# Antibody Fv design against a Copia-like N-terminal domain

The target is a retrotransposon Copia-like N-terminal domain-containing protein from rosids.

Target sequence: MGRIISLDGSNYHIWKGKMQDLLYVKELHVPVFEEKKPEDKTEDQWKLLHRQVCGLIRQWVDDNVRNHIENETDARSLWLKLEQM

Starting Fv: VH: QVHLVQSGAEVKEPGSSVTVSCKASGGGISIHTISWVRQAPGQGLEWMGGIKPSLGKVTSAQRFQGRVTFTADESTTTVYMDLSSLRSDDTAVYYCARRQVTYDFSDDGSTSKIEVSWGQGTLVTVSS VL: EIVMTQSPATLSLSSGERATLSCRASRSIKDDLAWYQQKPGQAPRLLIYDASNLATGFSARFAGSGSGTEFTLTISSLQSEDSAIYYCQQDYTRRRWTFGQGTKVEIK

Folding the sequences together gives this model.
Amino acid sequence: MGRIISLDGSNYHIWKGKMQDLLYVKELHVPVFEEKKPEDKTEDQWKLLHRQVCGLIRQWVDDNVRNHIENETDARSLWLKLEQM
Amino acid sequence: QVHLVQSGAEVKEPGSSVTVSCKASGGGISIHTISWVRQAPGQGLEWMGGIKPSLGKVTSAQRFQGRVTFTADESTTTVYMDLSSLRSDDTAVYYCARRQVTYDFSDDGSTSKIEVSWGQGTLVTVSS
Amino acid sequence: EIVMTQSPATLSLSSGERATLSCRASRSIKDDLAWYQQKPGQAPRLLIYDASNLATGFSARFAGSGSGTEFTLTISSLQSEDSAIYYCQQDYTRRRWTFGQGTKVEIK
């Protein structure tokens, strides 16, 4: 597995592909890539899963990028914000 | 806020095909379901299908099976609907729509917020 | 396939009256029901999502209720700008939408 690079504002396309792969490997992709909560999860489990995904993504962004997403708890909103930067 | 701009009106002969484009600006399409809905003159809304580009997932209504194709170009943030073997009852306004879901995980519980952005519509007229 | 049935087909009321629109699903869709408002020559606008949540930009005069198979849209004091066709739509089946046939609301 290639190393995940930190998002620095100039490498989004490479970072995006590697981050997508990491999320799928860890089975943490659903909060980003699906709109609805799975029926087999409670609201509390869904909330926690979103927080886990947000925390993981934040580990792989540079400090200047992190400031824009520091308080996001919705993984879809976080992903979209990074995409628009 | 995302804006969806569709290609212009078309007049087609029976048996031909049409491609309607839908370009998103002010937002992406990669992780969204982009749906297509048509409306014949004086009629209700009819869902045709849609695409989720990141997953390569395409769904079409059974009535259009074999005649409709949905594709996406993420580099231009554009989705396409191709409808083949046109007939006069395909005359309609064709809309694209983008569904967005966000969650508010406040201390009082979690709530979802749904937004749906619609293109302006594309009139396709199939002459008889 | 889930079939959405709306009633009445047309609702003609005076300004200020309470309008009640019904939508029935052929099987349970839990709370995954949306209402759309459409005026002539315009694209539809999302009005209610998840059965009871009011979308941004609409007056609190609009209220949605119901769950499972029976849903209601209420307009508490009908205004002239509320004249439109209203569609219910299920969003329960993965990546599939189904619309009701619509209810036209007219001001007498």

All structures and binding changes described here are computational predictions, and none has been checked by measurement.

## HC S106N

S106N, in CDR-H3 of the heavy chain (HC, with each chain numbered sequentially), leaves predicted binding about the same. Neither this mutant nor the starting design can be placed reliably on the target, so the swap of hydroxyl for amide cannot be read through contacts. The starting design remains the current lead.

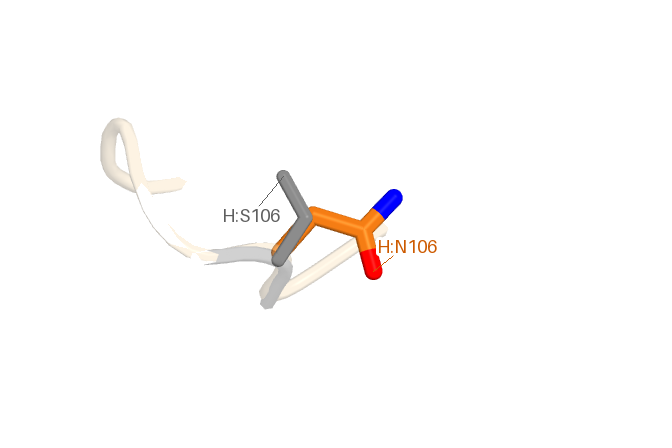
HC S106N has no target residue near enough to draw; close-ups show the old side chain in gray, the new in orange and target residues in blue. Only one of the repeated predictions is pictured each time, with dashes for its possible hydrogen bonds; some don't hold up in repeat predictions, and the text doesn't count them.

## HC V101L

Lengthening Val101 in CDR-H3 to leucine is predicted to impair binding, and the change is dropped. The larger hydrophobic side chain may fit less well, but the binding geometry is uncertain with either residue.

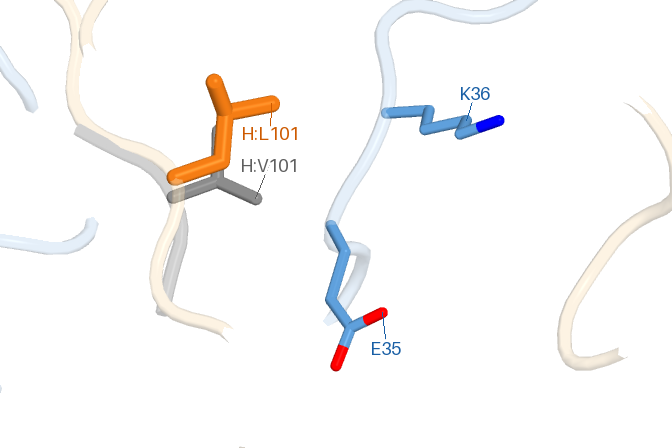
HC V101L with target Glu35 and Lys36.

## HC S54P

Predicted binding is essentially unchanged by S54P in CDR-H2. The mutant does settle into a defined position, with the nonpolar proline ring against target Phe33. That brings no net advantage, and serine stays.

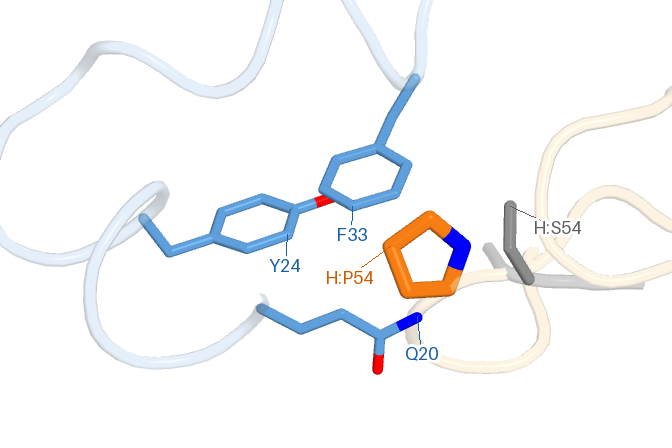
HC S54P with target Gln20, Tyr24 and Phe33.

## HC L55E

L55E, also in CDR-H2, is expected to reduce affinity and is not kept. It trades a hydrophobic side chain for a carboxylate, which is costly to bury, though neither model is dependable enough to establish that as the cause.

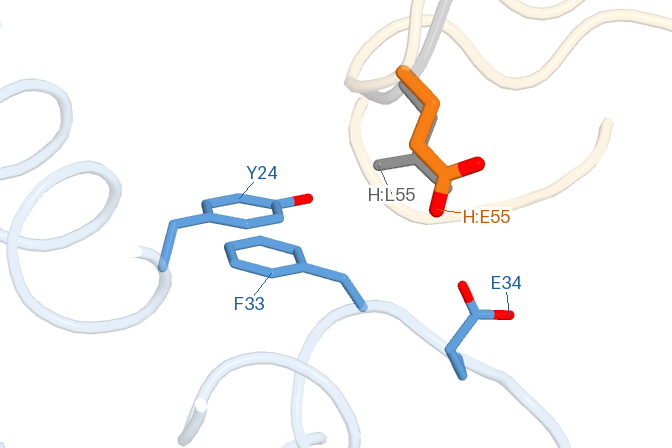
HC L55E with target Tyr24, Phe33 and Glu34.

## HC I31K

Replacing Ile31 in CDR-H1 with lysine gives a predicted loss. A branched hydrocarbon becomes a long, charged side chain, but with the docking still unresolved, no particular contact can be blamed. The current lead stands.

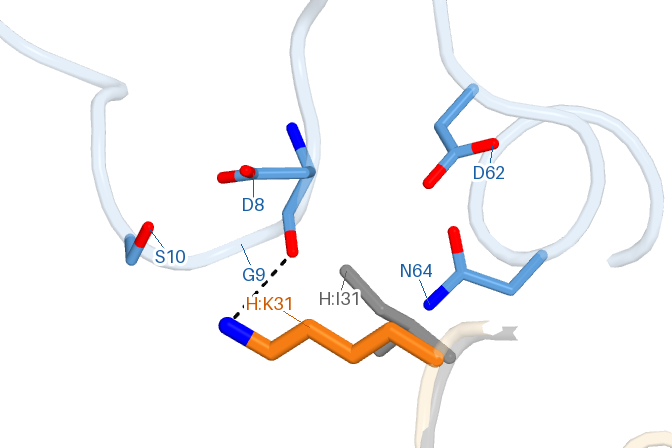
HC I31K, with the old binder laid onto the new pose, beside target Asp8, Gly9, Ser10, Asp62 and Asn64.

## HC I31S

Predicted binding is also weaker with I31S, and isoleucine is retained. The placement is again unreliable. Since a small polar residue and a long charged one both fall short, the position probably needs hydrophobic bulk.

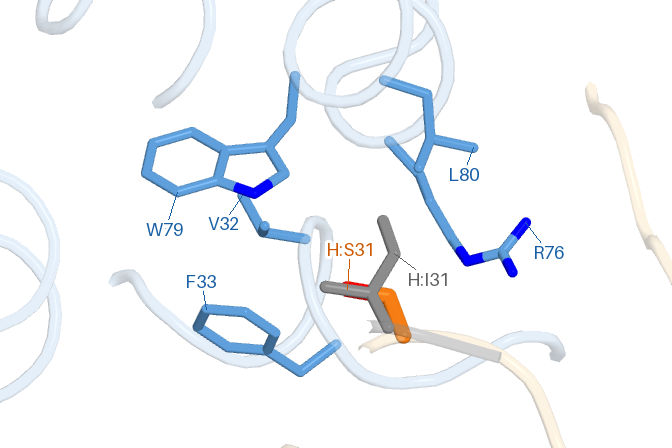
HC I31S with target Val32, Phe33, Arg76, Trp79 and Leu80.

## HC S106D

S106D makes no appreciable difference to predicted binding and is set aside. The aspartate forms no persistent contact with the target. Together with the asparagine result, this suggests that the choice among small polar residues matters little here.

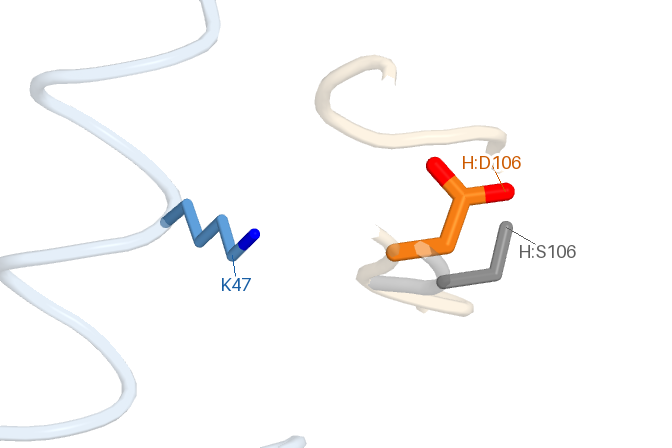
HC S106D with target Lys47.

## LC Y92H

In the light chain (LC), Y92H in CDR-L3 is expected to leave affinity much as it was. The smaller histidine ring only grazes target Glu39, apparently too lightly to help. The current lead is still the starting design.

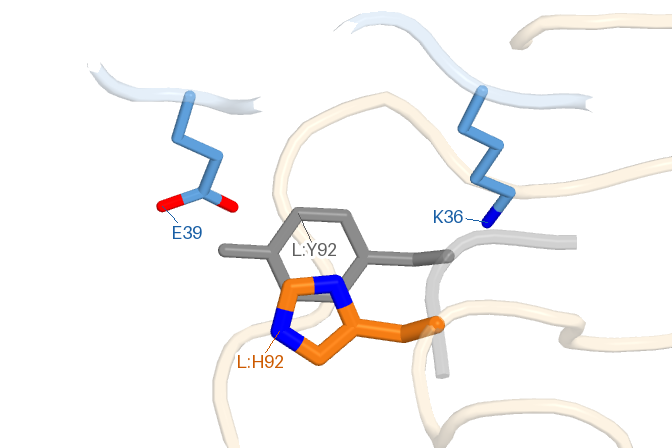
LC Y92H with target Lys36 and Glu39.

## LC R94D

The CDR-L3 charge reversal R94D is predicted to improve binding, and this mutant becomes the current lead. The complex now has a well-defined arrangement, but the contacts at this position do not explain the gain. Asp94 lies in the vicinity of target Glu34, a like charge that should, if anything, repel it.

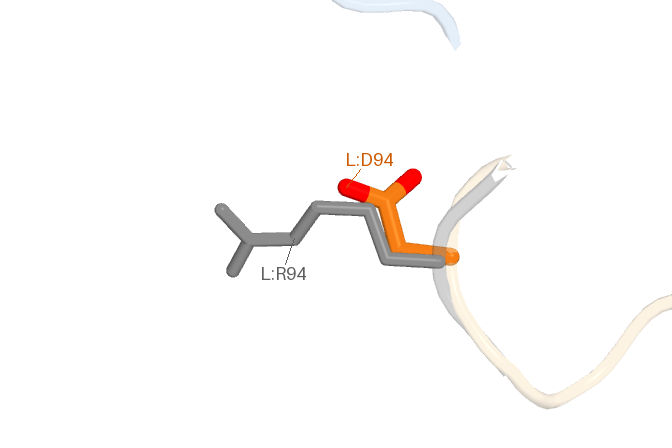
LC R94D, with no target residue near enough to draw.

## HC Y103W

Y103W in CDR-H3 brings a large predicted gain and joins LC R94D in the current lead. Tyr103 hydrogen bonds to target Trp46 and to the backbone of target Glu35 and Lys37. It also rests against target Trp46, His50 and Asp74, and its backbone bonds to Asp74.

Tryptophan gives up the side-chain hydrogen bonds, keeps the packing and the backbone bond, and extends to target Lys36. Elsewhere, the HC Ser110 backbone gains a hydrogen bond to target Glu43, while HC His32 loses contact with target Leu80. The likely reading is that this site rewards a broad aromatic surface more than it does tyrosine's hydroxyl.

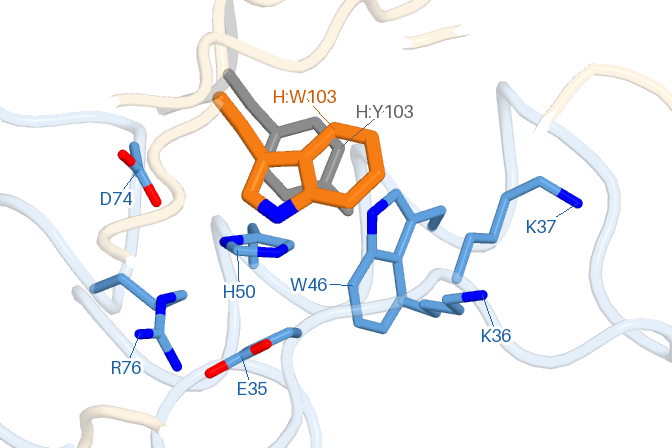
HC Y103W with target Glu35, Lys36, Lys37, Trp46, His50, Asp74 and Arg76.

## HC F105L

F105L, further along CDR-H3, is predicted to impair binding, so phenylalanine stays. Phe105 lies against target Trp46, Lys47, His50, Thr73 and Asp74, whereas leucine no longer reaches Trp46 or Thr73.

The surrounding shifts are mixed. HC His32 returns to target Leu80, the HC Ser110 side chain bonds to target Glu43, and HC Lys52 moves away from the like charge of target Arg76, but HC Arg99 approaches that of target Lys36. The smaller side chain probably leaves this partly aromatic surface underfilled.

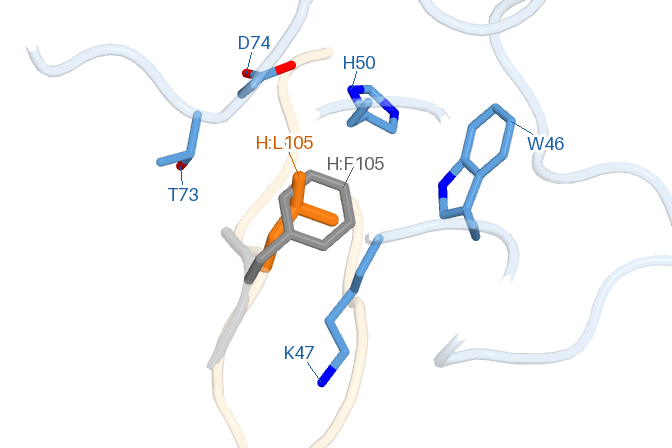
HC F105L with target Trp46, Lys47, His50, Thr73 and Asp74.

## LC D32M

Affinity is expected to fall with D32M in CDR-L1, and the change is discarded. Asp32 forms a salt bridge with target Lys36, while methionine can only lie against that lysine.

The loss is predicted even though HC Lys52 and Lys57 gain salt bridges to target Glu34, HC Leu55 meets target Phe33, and HC Lys52 leaves target Arg76. Pairing the charge of target Lys36 appears to be worth more than these gains.

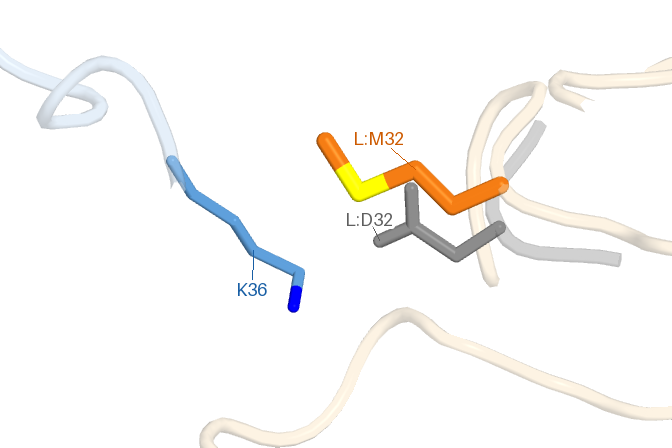
LC D32M with target Lys36.

## HC Q100R

Predicted binding is stronger with Q100R in CDR-H3, which is added to the current lead. Gln100 sits against target Leu80 and arginine only brushes it, so the direct contact does not account for the result.

Instead, HC His32 regains its contact with target Leu80, and HC Lys52 exchanges its unfavorable proximity to target Arg76 for a salt bridge with target Glu34. The benefit may therefore be indirect, although each of these shifts also occurs in a mutant with weaker predicted binding.

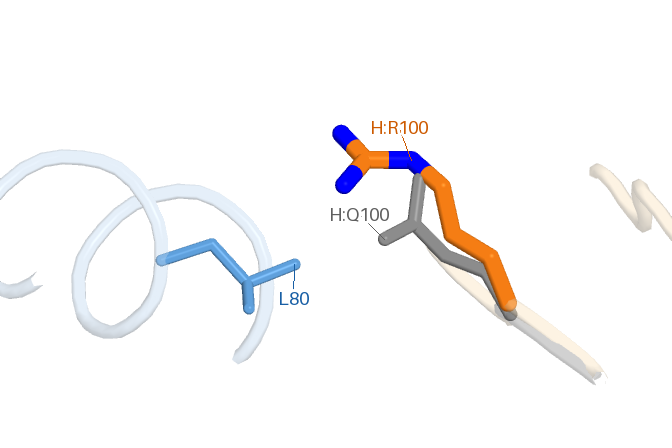
HC Q100R with target Leu80.

## HC G28T

G28T in CDR-H1 yields neither a clear predicted gain nor a loss, and it is not carried forward. Glycine makes only glancing contact with target Glu83, while threonine leans on it and donates a hydrogen bond. That bond may simply replace one to water.

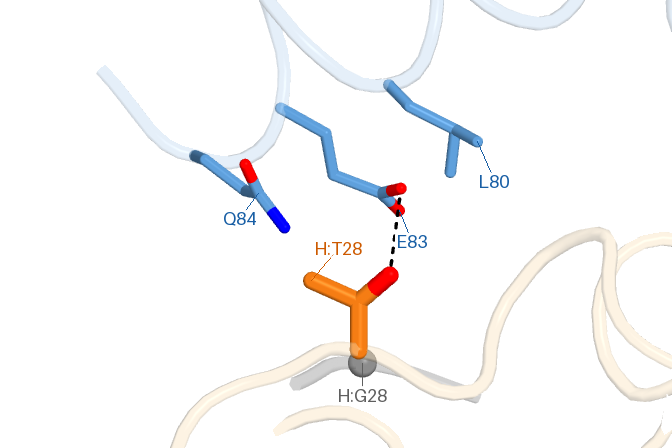
HC G28T with target Leu80, Glu83 and Gln84.

## HC S54L

With S54L, predicted binding stays about level, and the current lead is unchanged. Ser54 touches target Phe33 and bonds through its backbone to target Gln20. Leucine makes nonpolar contact with both but loses that bond, while the HC Phe105 backbone gains one to target Lys47. These effects may cancel and, as with proline, extra hydrophobic character here offers no evident benefit.

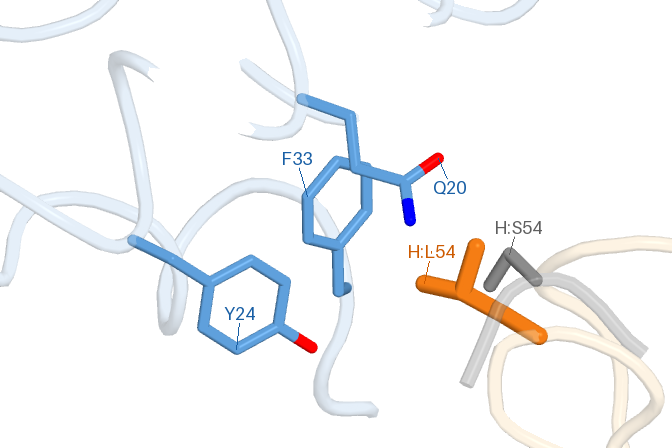
HC S54L with target Gln20, Tyr24 and Phe33.

## The resulting design

The best design combines HC Q100R/Y103W with LC R94D. Its predicted binding is far stronger than that of the starting Fv, and its interface is modelled with confidence.

Final Fv: VH: QVHLVQSGAEVKEPGSSVTVSCKASGGGISIHTISWVRQAPGQGLEWMGGIKPSLGKVTSAQRFQGRVTFTADESTTTVYMDLSSLRSDDTAVYYCARRRVTWDFSDDGSTSKIEVSWGQGTLVTVSS VL: EIVMTQSPATLSLSSGERATLSCRASRSIKDDLAWYQQKPGQAPRLLIYDASNLATGFSARFAGSGSGTEFTLTISSLQSEDSAIYYCQQDYTDRRWTFGQGTKVEIK

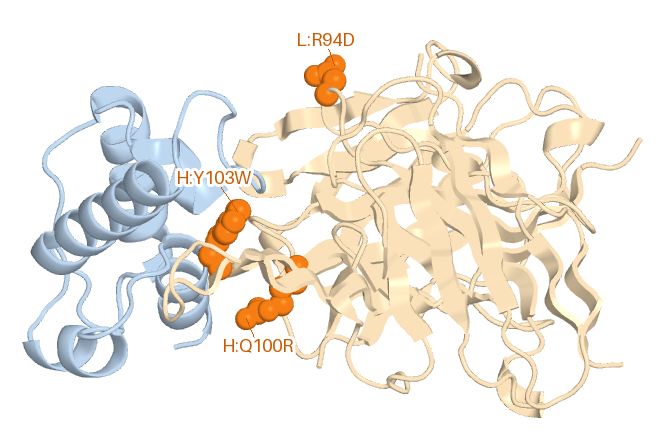
The final complex, with the target in pale blue, the binder in pale orange and side chains that differ from the start as orange spheres.

## What the predictions favor on this target

The clearest preference is for large aromatic side chains in CDR-H3, against target Trp46, His50 and Asp74. Tryptophan is favored over tyrosine at HC 103, and phenylalanine over leucine at HC 105. Nearby, HC Val101 rests on target Glu35 and is best not enlarged to leucine.

A second patch calls for hydrophobic residues. In the final model, HC Ile31 lies against target Phe33, Arg76, Trp79 and Leu80, and HC Leu55 against target Tyr24 and Phe33. This plausibly explains why lysine or serine at HC 31 and glutamate at HC 55 are changes to avoid.

The charged target loop from Glu34 to Glu39 favors complementary partners. LC Asp32 and Asp91 pair with target Lys36, and a hydrophobic replacement for Asp32 is disfavored. HC Lys52 and LC Arg95 pair with target Glu34, HC Arg99 with target Glu35, and LC Lys30 with target Glu39, though none of these was varied.

LC Asp94 and HC Arg100 are worth keeping for their predicted gains, even without a clear direct mechanism. The substitutions tried at HC 28, 54 and 106 and at LC 92 make little predicted difference, so an added contact alone is not enough reason to adopt a change.